A nanobody against a Bacillaceae DUF4352 protein

The target was a DUF4352 domain-containing protein from Bacillaceae, possibly a single domain of the full protein, and the binder was a nanobody (VHH) of 120 residues. All structures and outcomes described here were computed, and none was measured in an experiment.

Target sequence: MKHLIMLVFSLILLAGCSTYGNNTESHAETKDSTAPFEIPEKKKYSNNPQASDDRELKQAGDHIEDENGQLALETIKEGHTVEEIGPVQLVIEDIKVLNYSPSPDLIDYFHAFSDNEANFNYIKFTVAVKNTSDQPINFAPVDLLETNAGEKKDFDDDFYLEKLYGKYESGEVKFGNMGFVLNDTKVDELKSITITTSDVMDESQGTIAEAKEFEIGLE

Starting nanobody, numbered sequentially rather than by an antibody scheme: EVQLVESGGGLVQAGGSLRLSCAASGFTDDIDVMYWYRQAPGKEREWVAAIKISGSSRYADSVKGRFTISRDNSKNTVYLQMNSLKPEDTAVYYCNVVVLDDDDSNTFYWGQGTQVTVSS

A model of the two together, with the target as the first chain:
């Protein structure tokens, strides 16, 4: 099912300037109504096998318990960030900081990701990527993530593992969620993240476009 | 058929070294995370080390500085270099892998284990 991309070709998603950020603050330039394509309804995809379902967590203090554990929303930055890397269009939406206590069945999985696998904070966001070129490419939307406190995460520190890196056929859109454990950054210290993409590569490992670095404010 | 085969266990004197291997075969997908666990007689299985596809690794506190995990992605093989071995390291060592597929399921695969015995 994760290869099923159900795109609604409506740029009208963006009529919600009153919905996103309300006052359209300086951070709102990333949520602006110019999103190049519509992101499918997030509720269409209910489960990730490593995470509790965060879709109903909409304001700080919201929480849920399900078969994967207990999840609480610490902070949320609603809206979207749009970046273009050569022929690639990248959209990042709804950045959440979550506190997670995985169920006993999942704690062992988190040995690879967390210094405290029984309870940790993590950054979660929704990503959509489109290859607008007429050829296949290789791309990773998050090659490096760095917090303002200097904590660095590599592409495989994403524990959602929804495989948003790799090959994109001509015109292909992939969307999904990414999650990065915060081992060194406390929630009250987290003010921004800096994301560096990979290069956009053709199938011969030629560079079509160089990696892009951008910052998202979380306040 | 998916199969994990550990090797390299044996009897060693305290202070010695061993290198464990675990060969994974029959997988059609990339193996995202590979783990070593161990279980001493009468004790719960405990985590030892983990390694991700990039080679980024993490260790249990009891083995940090003495053990090194590595992987060869071309052979789907994970290794555990164990140095400065102690009698407390005596256990059956298991490799474990996690494979995540396209339909939101995951499967944990376990090997049969290899015995490590550290004499005092």
């Amino acid at each position: 099912m994760k290869h099923l991309i159900m795109l609604v070709f409506s740029l009208i998603l963006l009529a919600g300037c009153s919905t996103y950020g309300n006052n359209t603050e300086s951070h709102a330039e990333t949520k602006d109504s110019t999103a190049p394509f519509e992101i499918p309804e997030k509720k269409k995809y209910s489960n990730n096998p490593q995470a509790s379902d965060d879709r109903e967590l909409k304001q700080a203090g919201d929480h849920i318990e399900d078969e994967n554990g207990q999840l609480a929303l610490e902070t949320i930055k609603e809206g979207h960030t749009v970046e273009e890397i050569g022929p690639v269009q990248l959209v990042i939406e709804d950045i959440k900081v979550l506190n997670y206590s995985p169920s006993p069945d999942l704690i062992d999985y988190f040995h690879a990701f967390s210094d405290n696998e029984a309870n940790f904070n993590y950054i979660k966001f929704t990503v959509a990527v489109k290859n607008t070129s007429d050829q296949p490419i290789n791309f990773a939307p998050v090659d490096l993530l760095e917090t303002n406190a200097g904590e660095k995460k590599d592409f495989d520190d994403d524990f959602y593992l929804e495989k948003l890196y790799g090959k994109y056929e001509s015109g292909e859109v992939k969307f999904g969620n990414m999650g990065f454990v915060l081992n060194d950054t406390k929630v009250d210290e987290l003010k921004s993240i800096t994301i560096t993409t990979s290069d956009v590569m053709d199938e011969s490992q030629g560079t079509i476009a160089e990696a892009k670095e951008f910052e998202i404010g979380l306040e | 058929e998916v199969q994990l085969v550990e090797s390299g266990g044996g009897l060693v004197q305290a202070g010695g070294s061993l290198r464990l291997s675990c060969a994974a075969s029959g997988f059609t997908d990339d193996i995202d995370v590979m783990y070593w666990y161990r279980q001493a007689p009468g004790k719960e299985r405990e985590w030892v080390a983990a390694i991700k596809i990039s080679g980024s690794s993490r260790y249990a506190d009891s083995v940090k500085g003495r053990f090194t995990i590595s992987r060869d992605n071309s052979k789907n093989t994970v290794y555990l270099q164990m140095n400065s071995l102690k009698p407390e390291d005596t256990a059956v060592y298991y490799c474990n892998v996690v494979v995540l597929d396209d339909d939101d399921s995951n499967t944990f695969y376990w090997g049969q284990g290899t015995q490590v015995t550290v004499s005092s």

The site on the target included a helical stretch bearing Tyr109, His111, Ala112 and Phe113, an acidic patch from Asp154 to Asp157, and loops carrying Pro49, Gln50, Leu161 and Lys163. The starting nanobody met the helical stretch with residues from all three CDRs and its framework. CDR2 also reached the acidic patch, while CDR1 and CDR3 lay against the loops.

1. The change L100I, in CDR3, left predicted binding essentially unchanged. Leucine had rested against the target's Gln50 and Leu161, whereas isoleucine, which branches closer to the backbone, kept only Leu161. The contact with Gln50 therefore appeared to be worth little. The starting sequence remained the working design.

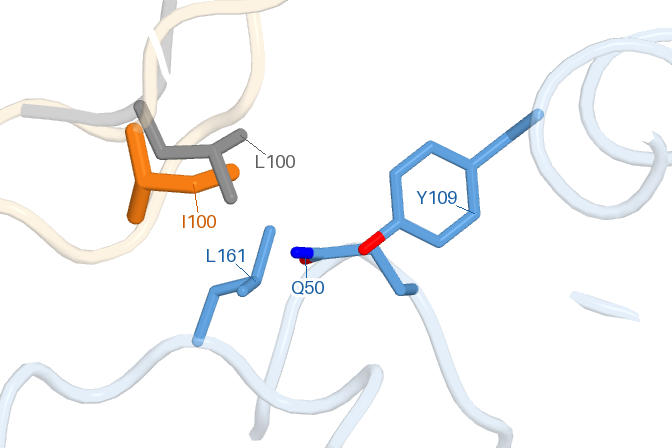
L100I beside the target's Gln50, Tyr109 and Leu161, with the old side chain in gray, the new one in orange and target residues in blue. Each close-up shows one of several predicted models, with close polar atoms joined by dashes; a bond that most other predictions lack is treated as absent in the text.

2. With Y35R, in CDR1, the design was predicted to bind worse. Arginine preserved the tyrosine's hydrogen bond to the backbone of target Tyr109 but not its packing against Ala112. The nanobody shifted: its Val98 left Tyr109, and its Arg58 traded hydrogen bonds to the backbone of His111 and Ser114 for one to Ala112. A flat ring probably seated the binder on this helix better than a flexible, charged chain could. Tyr35 was retained.

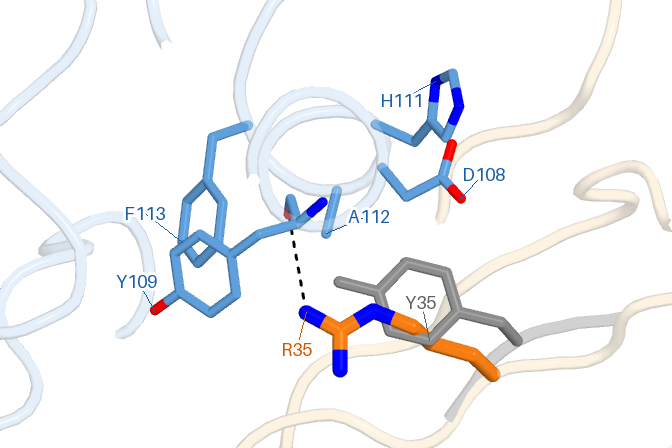
Y35R with the target's Asp108, Tyr109, His111, Ala112 and Phe113.

3. The design carrying I53N, in CDR2, was expected to be a much weaker binder. Isoleucine had lain against the target's Phe155 and Asp156. Asparagine only grazed Asp156, and the binder moved on the site. A polar amide is a poor partner for a phenyl ring, so the loss of hydrophobic contact with Phe155 was the likely cause. The change was discarded.

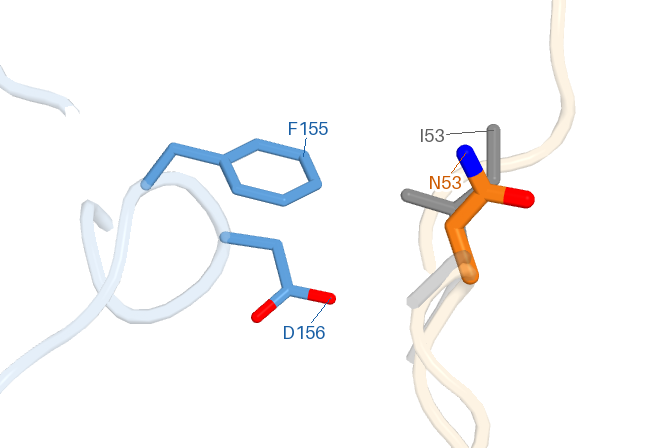
I53N next to the target's Phe155 and Asp156.

4. R58N in CDR2 and S105A in CDR3, made together, reduced predicted binding. Arginine had stretched along target residues 112 to 115, forming a salt bridge with Asp115 and hydrogen bonds to the backbone of His111 and Ser114. The shorter asparagine kept only the bond to His111. Position 105 brushed the target's Pro49 as either serine or alanine. The visible losses were at position 58, but this design could not separate the two changes, and neither was kept.

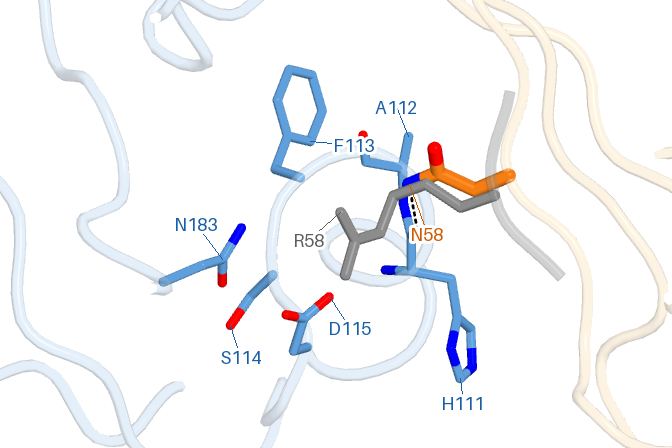
R58N with the target's His111 to Asp115 and Asn183.

5. The L100M design, altered in CDR3, was predicted to bind more tightly. Methionine held on to the target's Leu161 and exchanged Gln50 for Pro49. Its long, unbranched chain plausibly bridged these two nonpolar residues in a way that neither leucine nor isoleucine had. This became the working design.

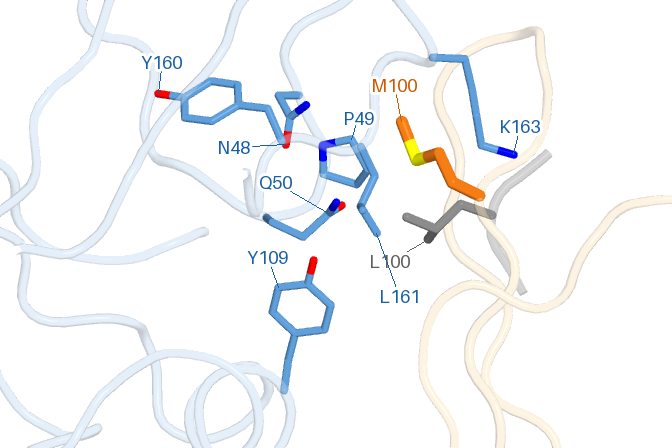
L100M among target residues including Pro49, Gln50, Leu161 and Lys163.

6. K52R, in CDR2, scored below the working design. Like lysine, arginine formed a salt bridge with the target's Asp157 and lay against Phe113 and Asp156, but it lacked the hydrogen bond to the backbone of Ala112. The bulkier guanidinium group may have been harder to position for both partners in this design. Lys52 stayed.

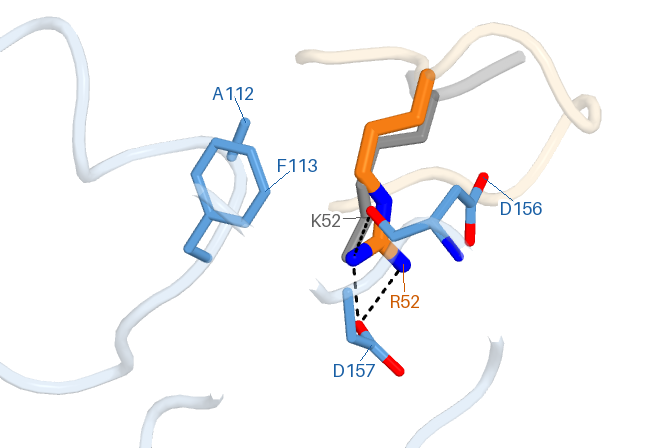
K52R with the target's Ala112, Phe113, Asp156 and Asp157.

7. Combining K52G in CDR2 with S105L in CDR3 gave a design predicted to bind far more weakly. It could not be placed reliably on the target, so its contacts were unknown. Glycine removed the side chain that had linked the target's Ala112 to Asp157, while leucine added bulk where serine had only skimmed Pro49. Losing the lysine seemed the likelier cause, although the leucine could not be excluded. Both changes were dropped.

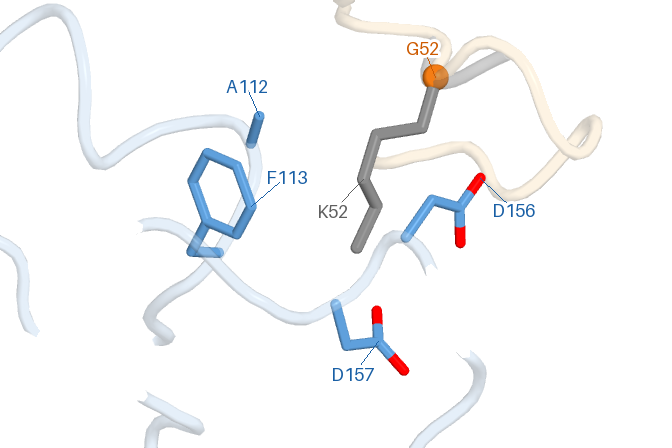
K52G, laid onto the earlier design's pose, with the target's Ala112, Phe113, Asp156 and Asp157.

8. When D104N and N106M were introduced together in CDR3, predicted binding improved. Asp104 had hydrogen-bonded to the target's Ser46, whereas asparagine made only light contact with residues 46 to 49 and Glu162. At binder position 106, methionine gave up a hydrogen bond to Gln50, kept the packing on Pro49 and Gln50, and reached the target's Tyr109. The added nonpolar contact may have helped, as may the removal of a negative charge near Glu162, but neither change was tested alone. Both entered the working design.

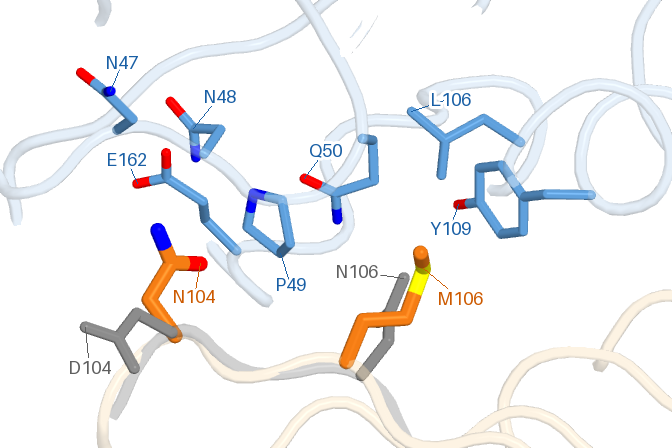
D104N and N106M with target residues including Asn47, Pro49, Gln50, Tyr109 and Glu162.

9. S54G, in CDR2, yielded a design expected to be a stronger binder. Serine had touched the target's Phe155 and hydrogen-bonded to Asp156 through both side chain and backbone. Glycine kept only the backbone bond, but the backbones of the binder's Gly55 and Ser56 now bonded to Asp156 too, while Ile53 let go of it. Glycine permits backbone angles that other residues resist, and it probably allowed the loop to cradle the carboxylate more closely. The change was carried forward.

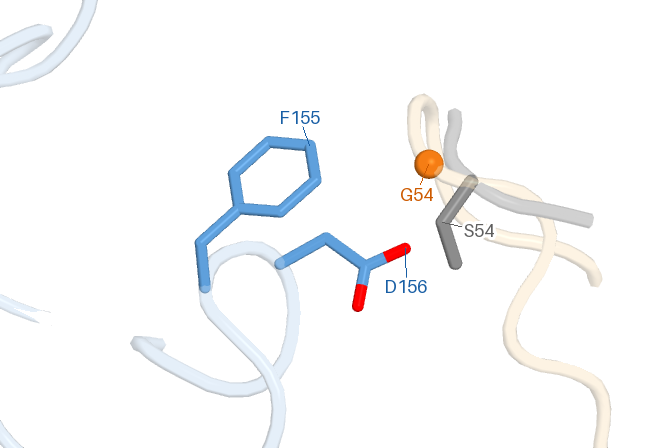
S54G beside the target's Phe155 and Asp156.

10. With K52Y, in CDR2, predicted binding was sharply reduced, and no dependable pose emerged. Lysine had bonded to the backbone of target Ala112 and paired with Asp157. Tyrosine could not supply that charge, and its rigid ring may have fitted poorly between Phe113 and the aspartates. As the only change, it showed how sensitive this position was. The working design kept its lysine.

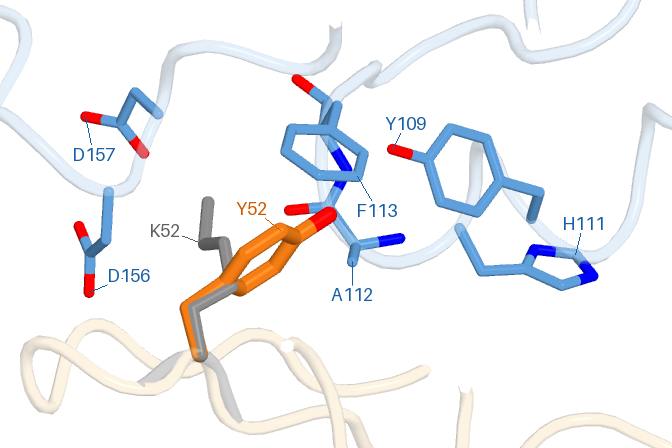
K52Y, laid onto the earlier design's pose, with target residues including Ala112, Phe113, Asp156 and Asp157.

11. The S56P design, altered in CDR2, scored far below the working design. Serine had hydrogen-bonded to the target's Asp154 and Asp156, also engaging the latter through its backbone. Proline, with neither a hydroxyl nor a backbone NH, made only glancing contact with Asp156. The binder's Lys52 also lost Ala112 and its Ile53 lost Phe155, suggesting that the whole loop had been disturbed. Ser56 was retained.

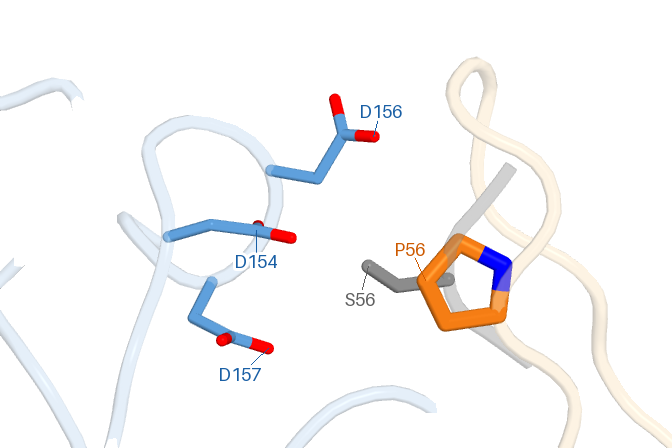
S56P with the target's Asp154, Asp156 and Asp157.

12. K52R, made now on the working design with Gly54 and the altered CDR3, left predicted binding about level. This time arginine kept the hydrogen bond to the backbone of target Ala112 along with the salt bridge to Asp157. It added a bond to the backbone of Asp156, although the binder's Ile53 slipped off Phe155. The preserved Ala112 bond may explain the contrast with design 6. Lysine remained in place.

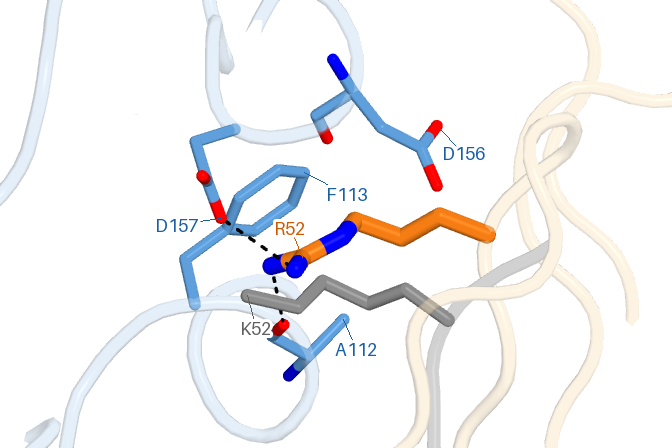
K52R near the target's Ala112, Phe113, Asp156 and Asp157.

13. D103E, in CDR3, made no real difference to predicted binding. Aspartate had been at the fringe of the target's Asn47, and glutamate found no lasting partner, as might be expected for a position at the edge of the interface. The binder's Ile53 again lost Phe155 without evident cost, so that contact alone probably did not account for design 3. The change was not adopted.

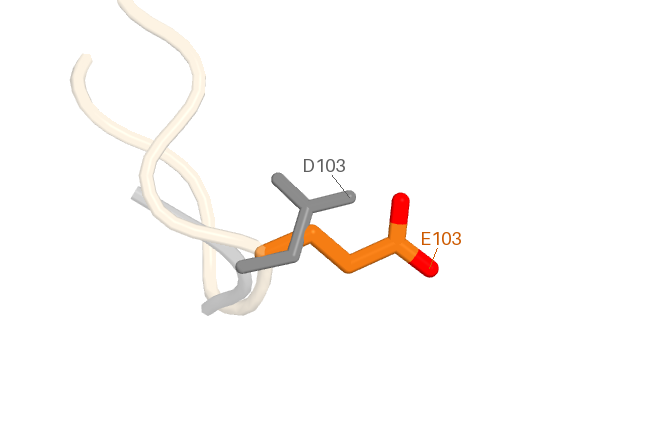
D103E, with no target residue close enough to be drawn.

14. A design with D32Q in CDR1 and A50F in CDR2 was predicted to bind much worse. Its position on the target could not be established. Asp32 had lain against the target's Leu161 and formed a salt bridge with Lys163, which neutral glutamine could not do. Ala50 had sat against the target's Ala112, where a phenyl ring may have found no room. Either change could have been responsible, and both were set aside.

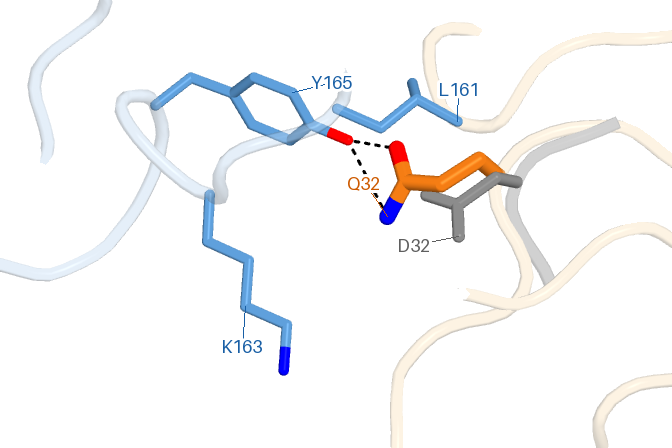
D32Q with the target's Leu161, Lys163 and Tyr165.

15. R58N, made alone in CDR2, scored about level with the working design. As before, asparagine kept the hydrogen bond to the backbone of target His111 and lost the rest, including the salt bridge with Asp115. Arginine's many contacts thus seemed to contribute little here. The decline in design 4 may have reflected S105A or the earlier background, and the contacts did not settle which. Arg58 was left in place.

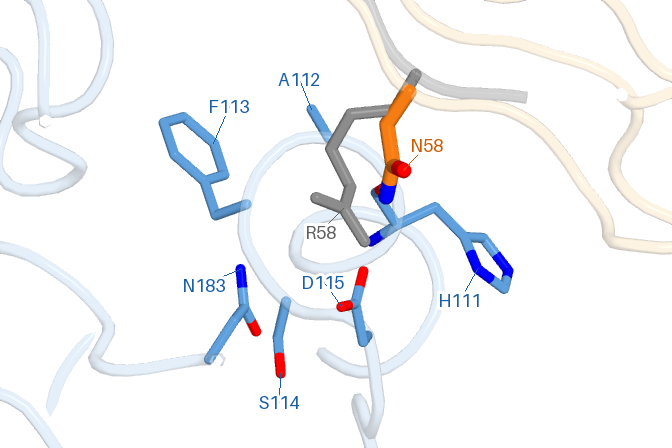
R58N beside the target's His111 to Asp115 and Asn183.

The best design overall was design 9, which carried S54G, L100M, D104N and N106M. It scored far above the starting nanobody, and its interface was predicted with confidence.

Final sequence: EVQLVESGGGLVQAGGSLRLSCAASGFTDDIDVMYWYRQAPGKEREWVAAIKIGGSSRYADSVKGRFTISRDNSKNTVYLQMNSLKPEDTAVYYCNVVVMDDDNSMTFYWGQGTQVTVSS

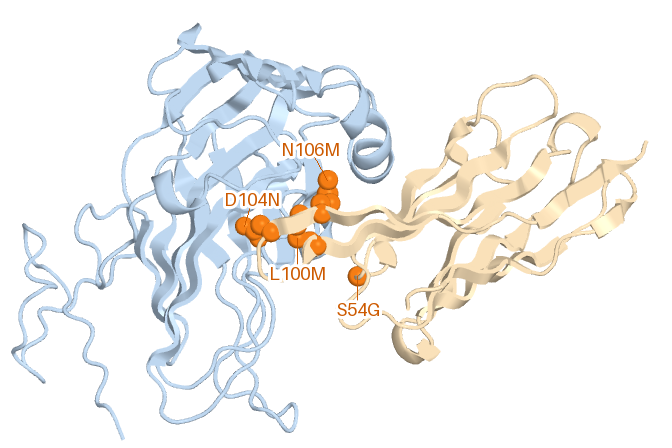
The final complex, with the target in pale blue, the binder in pale orange and the side chains that differ from the start as orange spheres.

The predictions favored a binder that gripped the target's helical stretch and acidic patch together. In CDR2 this meant a long cationic side chain at position 52, preferably lysine, linking the target's Ala112 backbone to Asp157. It also meant isoleucine rather than a polar amide at 53, glycine at 54, and serine at 56 donating hydrogen bonds to the target's Asp154 and Asp156. The binder's Tyr35 suited the helix, and methionine at 100 suited the target's Pro49 and Leu161. Methionine at 106, reaching the target's Tyr109, was favored in combination with asparagine at 104. Binder positions 103 and, in the final background, 58 tolerated the substitutions tried.

The predictions argued against arginine at 35, tyrosine at 52, asparagine at 53 and proline at 56. On the less certain evidence of paired changes, they also favored keeping Asp32 opposite the target's Lys163, a small residue at binder position 50, and serine at 105.